# Mutating a minibinder against a MarR family regulator

The target is a MarR family winged helix-turn-helix transcriptional regulator from Leuconostoc pseudomesenteroides, possibly a single domain of it.

Target sequence: MATQNGNLIRQLIRVIDLKGQRLLSEQLKTTALTQQQLLTIQFIHHRPGIIQQDLVLALKRRAATISVALKTLENADLITRTVPDDNTRNKQLFLTQKGRLIAEQLDKAQQVVSEQLISNLSKSDQQDLISLLEKIK

Starting binder sequence: MKESFKEVLEKFKKLAKKFLESLPEMTFEEAYEIGQAFKIAFKKAAEEALEENLGSPDFDIYFQEFEDFLDEFEEAFLEKLFEKEKAENQ

Predicted starting complex, target first:
Amino acid sequence: MATQNGNLIRQLIRVIDLKGQRLLSEQLKTTALTQQQLLTIQFIHHRPGIIQQDLVLALKRRAATISVALKTLENADLITRTVPDDNTRNKQLFLTQKGRLIAEQLDKAQQVVSEQLISNLSKSDQQDLISLLEKIK
Amino acid sequence: MKESFKEVLEKFKKLAKKFLESLPEMTFEEAYEIGQAFKIAFKKAAEEALEENLGSPDFDIYFQEFEDFLDEFEEAFLEKLFEKEKAENQ
């Protein structure tokens, strides 16, 4: 039997994650960027020089979706692509200074959302929840 | 009084179609603002409707439909924004 508790826990995690995504979108609505674009910026921020192929694998999205997001970010002067000498498929991705400022806004917004999500939990409950989630990850 | 998930999804599919059809007549800034507001409103309405289905087998089906539609919308939205940006730069 897949337990009813196992299904309910999995479904609760999805709803909590959706709420977090919505709250983050609300925090960042003034950035003029889509959620896919913000995630792409965040990933490049933490791994400067990542090649496009590896970014597609890391984000686990369709390659066409990532390619469009990268073109829009490049046109907005938020990223640059650097072609290594003779490797045309492996453009390296970097944030511009403008892109880094948006990544910093995203980091701050994620902190605010994270605090909102747990605001009804005591520190003891937070630690217990973390411990339980570690057991099922 | 609360909308079912299927009612939410159908309402937002109709809104998305009208928005995307009207997008070429908008400025880049108008299109961007409306598209962002659309996604926020959809996520909020979907969150409420999905919560009504916690514990139900239908939840997983509806969550997949939510993700599929959001991905589909974002892809179309980004494509149209890119086309509009190109046209404004020519």
């Amino acid at each position: 039997m897949a337990t009813q508790n196992g299904n309910l826990i999995r479904q609760l995690i999805r709803v909590i994650d959706l709420k977090g995504q919505r709250l983050l979108s609300e925090q960042l609505k003034t950035t003029a960027l889509t959620q896919q674009q913000l995630l792409t910026i965040q990933f490049i921020h933490h791994r400067p020089g990542i090649i496009q192929q590896d970014l597609v694998l890391a984000l686990k999205r369709r390659a066409a979706t990532i390619s469009v997001a990268l073109k829009t970010l490049e046109n907005a002067d938020l990223i640059t692509r650097t072609v290594p000498d003779d490797n045309t498929r492996n453009k390296q991705l970097f944030l511009t200074q403008k892109g880094r400022l948006i990544a910093e806004q995203l980091d701050k917004a994620q902190q605010v959302v994270s605090e909102q999500l747990i605001s009804n939990l005591s520190k003891s409950d937070q630690q217990d929840l973390i411990s339980l989630l570690e057991k099922i990850k | 009084m609360k909308e079912s998930f299927k009612e939410v999804l159908e309402k937002f599919k109709k809104l998305a179609k009208k928005f995307l059809e009207s997008l070429p007549e908008m400025t880049f800034e108008e299109a961007y603002e409306i598209g962002q507001a659309f996604k926020i409103a959809f996520k909020k309405a979907a969150e409420e409707a999905l919560e009504e289905n916690l514990g139900s087998p239908d939840f997983d089906i509806y969550f997949q439909e939510f993700e599929d539609f959001l991905d589909e919308f974002e892809e179309a939205f980004l494509e149209k924004l890119f086309e509009k940006e190109k046209a404004e730069n020519q």

All structures and binding outcomes here are computed predictions, not measurements.

## Phe42 to Gln, Lys43 to Met and Phe82 to Ile

What happens when the starting binder takes these three mutations?

Result: Predicted binding is stronger, and this candidate becomes the baseline, the best design so far. In the binder's second helix, Lys43 hydrogen bonds to target Ser25 and Gln35 and lies against Leu18 and Arg22. Met43 instead packs against target Gln21 and Arg22, plausibly benefiting from having no positive charge beside the arginine. In the third helix, Ile82 keeps the contact with target Thr72 but loses Lys71. Position 42 has no stable contact either way, and no mutation can be credited alone.

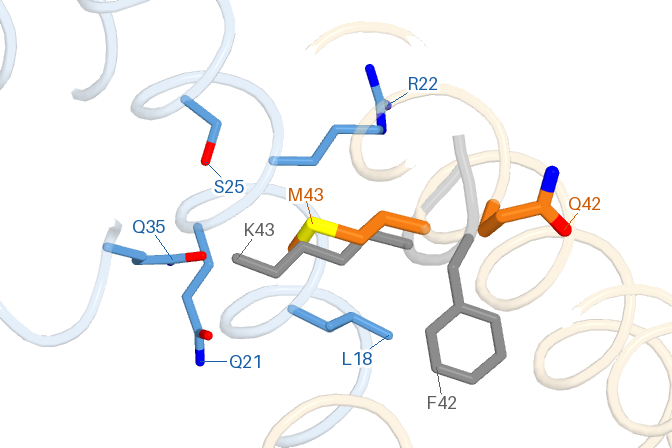
Lys43 to Met and Phe42 to Gln with target Leu18, Gln21, Arg22, Ser25 and Gln35; old side chains are gray, new ones orange and target residues blue. Only one of the repeated predictions is pictured each time, with dashes for its possible hydrogen bonds; the text follows the consensus of the predictions, so the two can differ.

## Met43 to Asn

How does a short, polar side chain fare at binder position 43?

Result: Predicted binding is far weaker, so Met43 stays. The methionine rests against target Gln21 and Arg22, whereas the asparagine candidate yields no reliable model of the complex. Lysine and methionine both support an interface, which suggests that this site needs a long side chain.

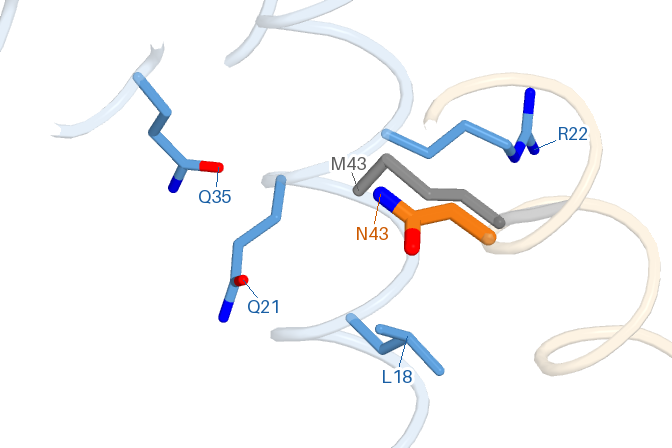
Met43 to Asn, with target Leu18, Gln21, Arg22 and Gln35.

## Leu50 to Phe

What does an aromatic ring do at position 50, late in the binder's second helix?

Result: The mutation is predicted to stabilize the complex and joins the baseline. Leu50 only grazes target Val15 and Leu18, and Phe50 only grazes Val15, so direct contact explains little. The effect may be indirect: binder Phe63 gains packing against target Val15 and binder Gln64 hydrogen bonds to target Arg14, although binder Phe59 leaves that arginine.

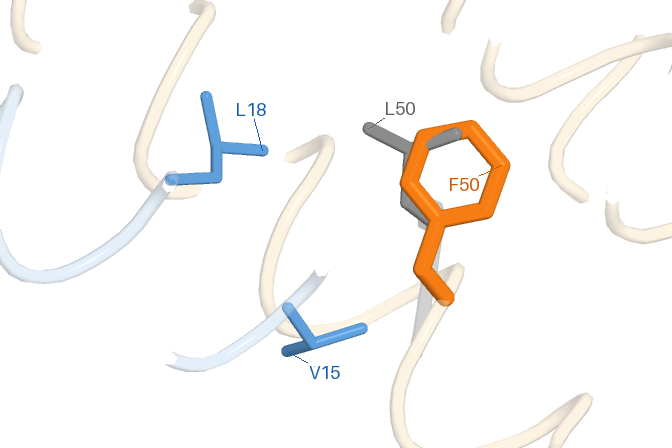
Leu50 to Phe, with target Val15 and Leu18.

## Lys39 to Asn, Glu74 to Asp and Glu85 to His

What follows from shortening two charged binder side chains and replacing another with histidine?

Result: The set is predicted to be harmful and is dropped. Binder Lys39 hydrogen bonds to target Ser25, while Asn39 finds no partner here. In the third helix, Glu74 brushes target Thr34, Gln35 and Gln36, but Asp74 brushes only Gln36. Position 85 makes no lasting contact in either form. Binder Tyr32 also loses target Lys29, so the cost may be spread over several sites.

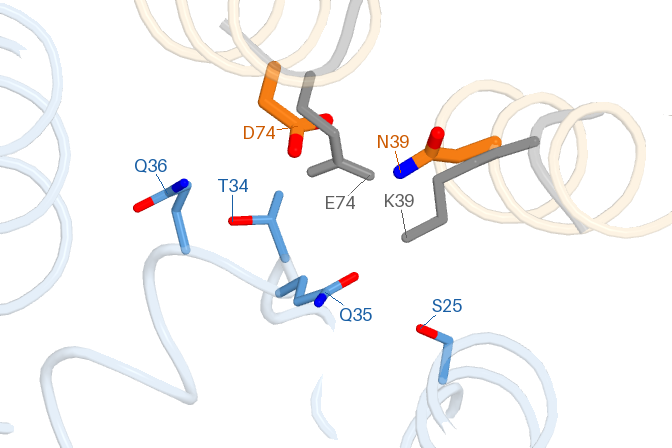
Glu74 to Asp and Lys39 to Asn, with target Ser25, Thr34, Gln35 and Gln36.

## Tyr32 to Trp, Glu67 to Asp and Asp71 to Tyr

How does the binder respond to two new rings and a shorter acid?

Result: Predicted binding weakens, and the baseline stands. In the second helix, Trp32 keeps the hydrogen bond to the backbone of target Lys29 but loses those to the Ala32 and Leu33 backbones. In the third, Asp67 lacks the salt bridge of Glu67 to target Arg14, and Tyr71 merely leans on target Arg61, where Asp71 pairs by charge. These lost polar contacts are a plausible cause.

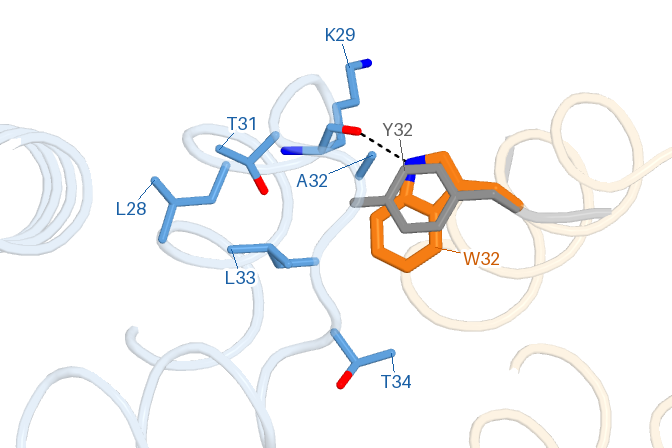
Tyr32 to Trp, with target Leu28, Lys29, Thr31, Ala32, Leu33 and Thr34.

## Asp71 to Glu and Glu85 to His

What comes of a longer acid and a histidine in the binder's third helix?

Result: The pair is predicted to destabilize the complex greatly and is discarded. The salt bridge from Asp71 to target Arg61 dwindles to a glancing contact with Glu71, while position 85 stays unengaged. Farther away, binder Glu47 stops packing against target Leu18 and Arg22. The interface may have shifted, since the local change hardly explains so large a drop.

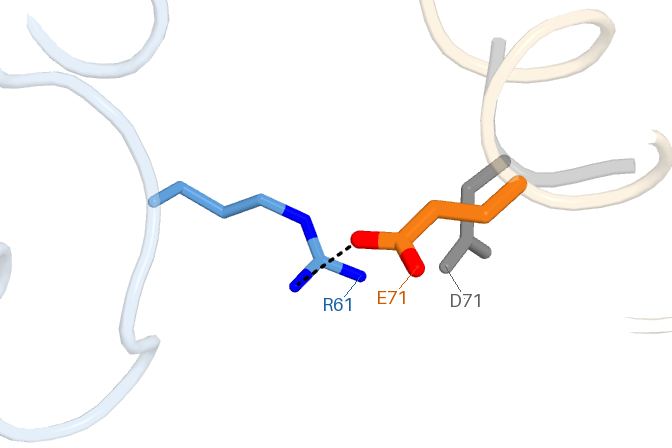
Asp71 to Glu, with target Arg61.

## Tyr32 to Met, Glu33 to Lys and Leu78 to Ser

What if the binder gives up a ring, reverses a charge and shrinks a leucine?

Result: Together these are predicted to be helpful, and all three are carried forward. Met32 abandons the tyrosine's hydrogen bonds to the target backbone and lies along target Thr30, Thr31 and Ala32. Leu78 packs against target Thr34, Gln37 and Val68, whereas Ser78 hydrogen bonds to Gln37 and the Ala32 backbone. Position 33 has no regular partner.

Binder Gln36 and Leu81 gain contacts, while Asp71 loses its bridge to target Arg61. Less bulk may let the binder settle differently around this target loop.

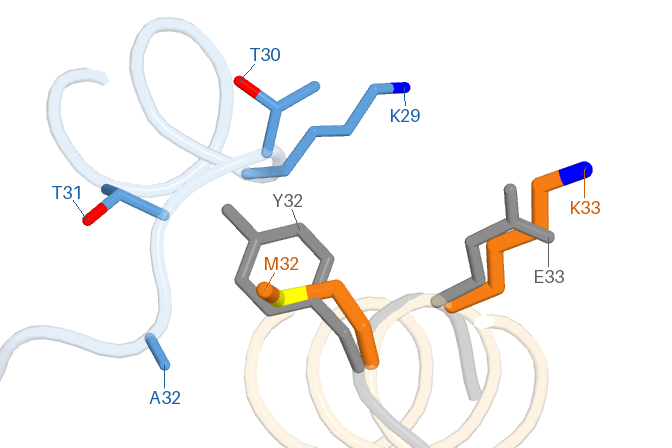
Tyr32 to Met and Glu33 to Lys with target Lys29, Thr30, Thr31 and Ala32, the old binder overlaid on the new pose.

## Phe59 to Val, Phe63 to Glu and Leu70 to Phe

What is the effect of removing two rings from the binder's third helix and adding one farther along?

Result: Predicted binding is weaker, and the candidate is set aside. Phe59 covers target Gln11 and Val15, but Val59 scarcely reaches Gln11. Glu63 forms a salt bridge with target Arg14 yet loses the ring's contacts with Val15 and Leu18. Phe70 loses the leucine's faint contacts with target Leu18 and Gln21. The new charge pair apparently cannot make up for uncovering the hydrophobic patch.

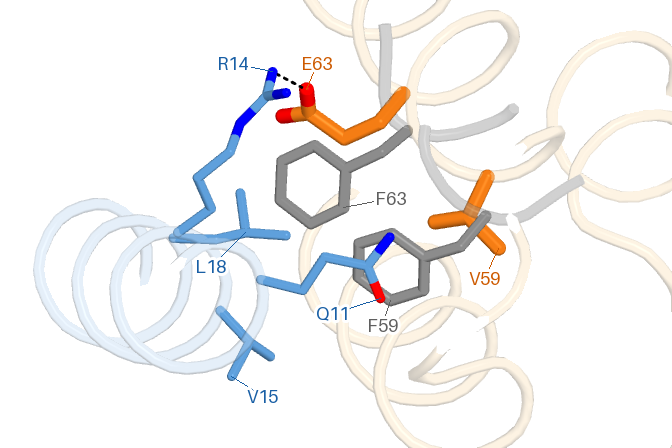
Phe63 to Glu and Phe59 to Val, with target Gln11, Arg14, Val15 and Leu18.

## Lys39 to Asn and Asp71 to Glu

How do these two binder mutations behave together on the current baseline?

Result: They are predicted to stabilize the complex, and both are kept. Asn39 trades the lysine's hydrogen bond with target Ser25 for one to the Gln35 backbone, and packs against Thr34. Asp71 has no partner in this baseline, but Glu71 lies against target Arg61, forms a salt bridge and a backbone hydrogen bond with Arg62, and hydrogen bonds to Thr65. Binder Gln36 also gains bonds to the target backbone at Leu28 and Lys29, losing one at Thr31.

Each mutation appeared earlier in a losing candidate, so their value seems to depend on the surrounding residues and the pose.

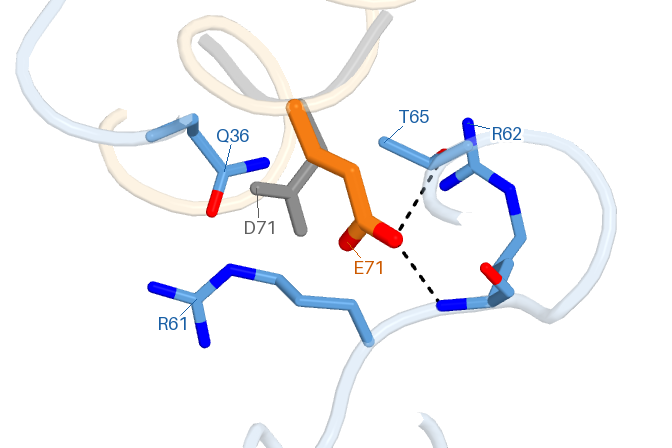
Asp71 to Glu with target Gln36, Arg61, Arg62 and Thr65, the old binder overlaid on the new pose.

## Glu71 to Asp and Glu74 to His

What happens when these two glutamates in the binder's third helix are replaced?

Result: The change is predicted to be harmful, so both glutamates remain. Asp71 loses hold of target Arg61, Arg62 and Thr65, probably because it is too short in this arrangement. Glu74 hydrogen bonds to target Thr34 and packs against Gln36, while His74 only skims Thr34. Binder Gln36 also loses its bonds to the target backbone at Leu28 and Lys29.

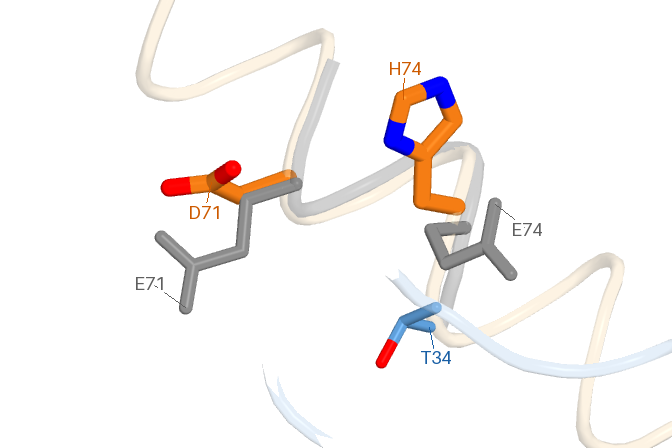
Glu71 to Asp and Glu74 to His with target Thr34, the old binder overlaid on the new pose.

## Gly35 to Leu and Glu72 to Lys

How do added bulk and a reversed charge act at the margins of the binder's interface?

Result: Predicted binding is much weaker, and neither is kept. Position 35 only grazes target Thr34 before and after, as position 72 does target Arg62, so direct contacts leave the loss unexplained. Binder Gln36 loses contacts with target Leu28, Ala32 and Leu33, and binder Lys86 comes near the like-charged target Lys71. Crowding by the leucine or repulsion between Lys72 and the target's arginines could contribute.

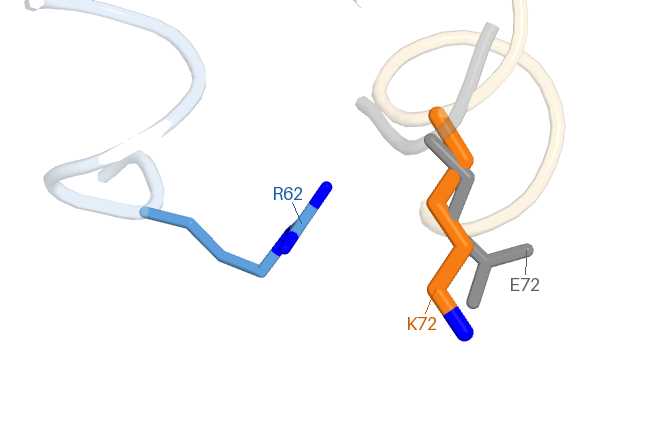
Glu72 to Lys, with target Arg62.

## Glu10 to Ala, Lys44 to Arg and Glu85 to His

What does one mutation in each binder helix do?

Result: Predicted binding is essentially unchanged, and the baseline stays. Like the lysine, Arg44 packs against target Arg22. It adds a salt bridge with target Glu26 but brings its charge close to Arg22, and the effects may cancel. His85 still touches target Asn75, without the hydrogen bond Glu85 makes in this baseline. Position 10 has no stable contact.

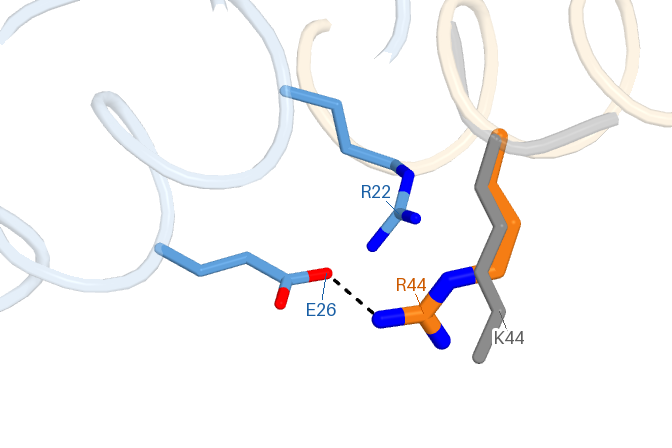
Lys44 to Arg, with target Arg22 and Glu26.

## Ala37 to Glu, Lys44 to Arg and Glu85 to His

What if the same arginine and histidine come with a glutamate in the binder's second helix?

Result: The set is predicted to be harmless but brings no gain, and is not adopted. Position 37 does not engage the target in either form. Arg44 again sits between attraction to target Glu26 and repulsion from Arg22, and His85 rests on target Asn75. The hydrogen bond from Glu85 therefore looks dispensable.

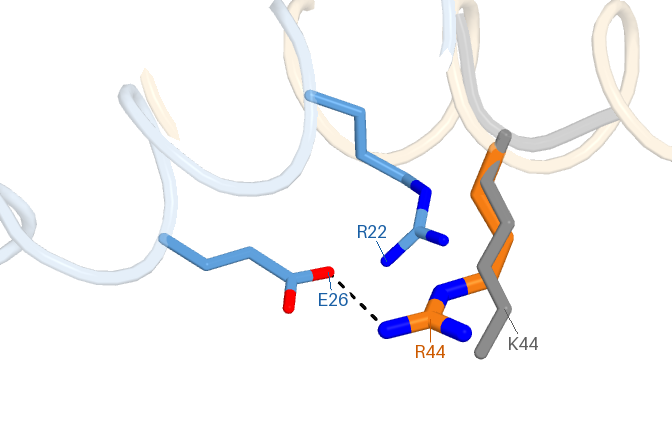
Lys44 to Arg, shown beside target Arg22 and Glu26.

## Phe50 to Leu, Leu54 to Val and Phe66 to Val

How does the binder fare with three smaller hydrophobic side chains?

Result: Predicted binding stays about level, so the baseline is retained. Phe50 and Phe66 both pack against target Leu18 in the baseline; Leu50 only grazes it and Val66 loses it. In the loop after the second helix, Val54 keeps target Leu12 but gives up Leu8 and Gln11. The contacts do not explain why this costs so little, especially as Phe50 was favored over leucine earlier.

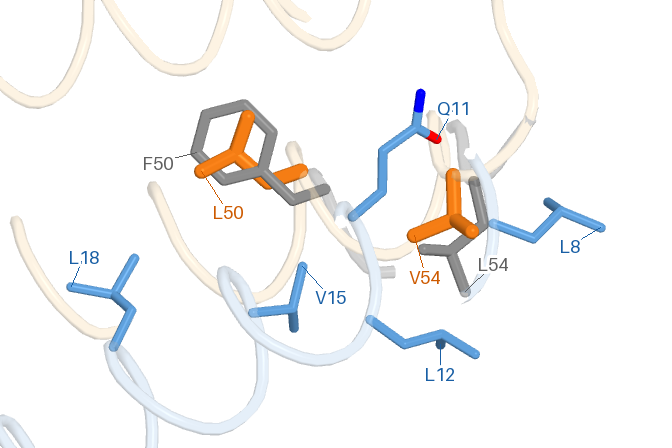
Leu54 to Val and Phe50 to Leu, with target Leu8, Gln11, Leu12, Val15 and Leu18.

## Glu47 to Trp and Phe63 to Asp

What happens when the binder's second helix gains a ring and its third gains an acid?

Result: A large destabilization of the complex is predicted, and the pair is rejected. Trp47 spreads over target Val15, Leu18, Lys19 and Arg22 but cannot make the glutamate's salt bridge with Arg22. Asp63 pairs with target Arg14 and leaves Leu18, while binder Asp60 loses its own bridge to Arg14. Binder Met43 and Phe66 also leave target Leu18. The original placement of charge and ring seems to match this target helix better.

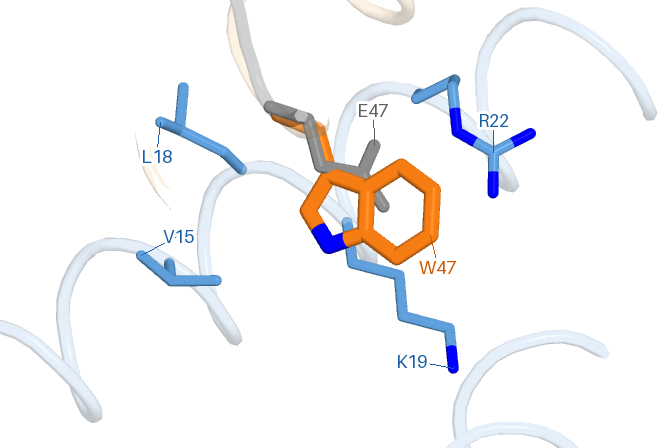
Glu47 to Trp, with target Val15, Leu18, Lys19 and Arg22.

## Gly35 to Gln, Phe59 to Leu and Phe63 to Asp

How does Asp63 behave alongside these two other binder mutations?

Result: The combination is predicted to be harmful and goes no further. Gln35 packs against target Thr34, which glycine hardly reaches. Leu59 keeps target Gln11 but loses Val15, and Asp63 again exchanges target Leu18 for a salt bridge with Arg14. Binder Met43 and Glu47 lose Leu18 too. Lost hydrophobic cover is a likely cause, though position 63 never changes alone.

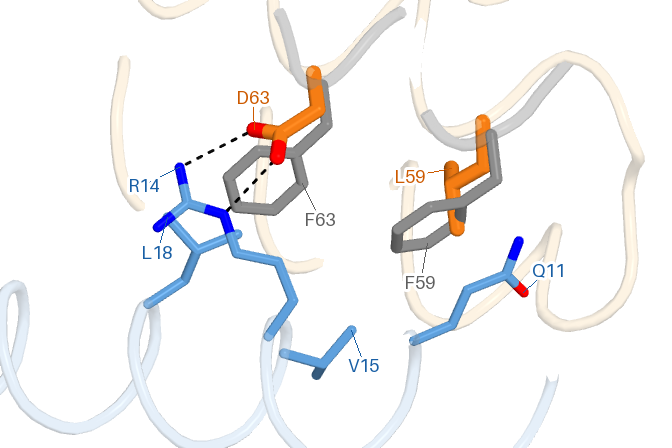
Phe59 to Leu and Phe63 to Asp, with target Gln11, Arg14, Val15 and Leu18.

## Ile40 to Tyr, Phe50 to Met and Gly55 to Asp

What do these mutations in the binder's second helix and the following loop bring?

Result: Predicted binding weakens, leaving the baseline in place. Ile40 packs against target Ser25, Glu26 and Lys29, while Tyr40 hydrogen bonds to Arg22 and Glu26. Met50 loses target Leu18 and only brushes Val15, and Asp55 preserves the backbone hydrogen bond to target Gln11. Binder Gln36 loses its bonds to the target backbone at Leu28, Lys29 and Leu33, which may outweigh the tyrosine's gains.

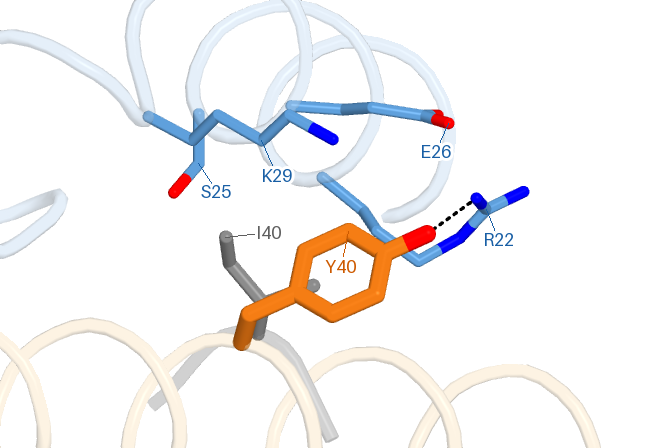
Ile40 to Tyr, with target Arg22, Ser25, Glu26 and Lys29.

## Phe50 to Tyr, Leu54 to Phe and Glu72 to Leu

What follows from enlarging two binder side chains and removing a negative charge?

Result: These mutations are predicted to be very harmful and are not kept. Tyr50 moves from target Leu18 to Gln11, Leu12 and Val15, while Phe54 keeps target Leu8 and Leu12 but loses Gln11. Position 72 still only skims target Arg62. The contacts do not account for so large a loss. Both candidates that replace binder Glu72 fare badly, hinting that its charge matters near the target's arginines.

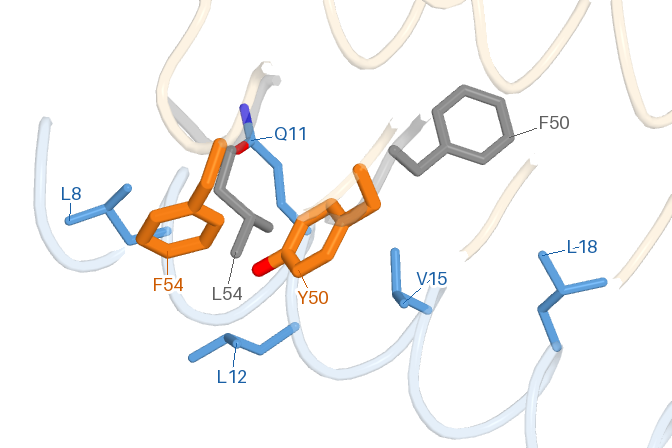
Leu54 to Phe and Phe50 to Tyr, with target Leu8, Gln11, Leu12, Val15 and Leu18.

## The best design

The best design is the baseline set by Lys39 to Asn and Asp71 to Glu. It also carries Met32, Lys33, Gln42, Met43, Phe50, Ser78 and Ile82. Its predicted binding is far stronger than that of the starting binder, and its interface is modelled with confidence.

Final binder sequence: MKESFKEVLEKFKKLAKKFLESLPEMTFEEAMKIGQAFNIAQMKAAEEAFEENLGSPDFDIYFQEFEDFLEEFEEAFSEKLIEKEKAENQ

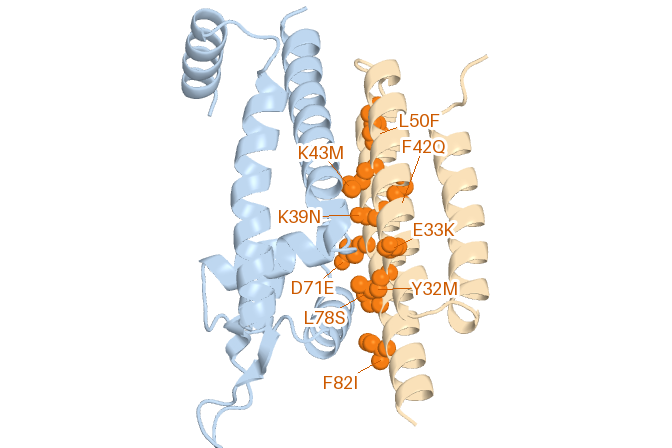
The whole final complex, with the target pale blue, the binder pale orange and side chains that differ from the start as orange spheres.

## What the predictions favor for this target

The predictions favor hydrophobic cover for the target helix bearing Leu8, Leu12, Val15 and Leu18, supplied by binder Phe50, Leu54, Phe59, Phe63 and Phe66. Some trimming at 50, 54 and 66 is tolerated, but every candidate with an acid at 63 loses ground. Position 43 appears to need a long side chain such as methionine, and asparagine there is strongly disfavored.

Around this patch, the favored design meets target arginines with acids: binder Glu47 with Arg22, Asp60 with Arg10 and Arg14, Glu67 with Arg14, and Glu71 and Glu75 with Arg62. Near the target's Ala32 to Thr34 loop, it uses polar side chains, with binder Gln36 and Asn39 bonding to the target backbone and Glu74 to Thr34.

The predictions argue against shortening the glutamates at 67 and 71 in this pose, replacing Glu47 or Glu72, and adding bulk at Gly35 or Ile40. Most of these lessons come from combined mutations, so they are tendencies that may shift with the rest of the binder.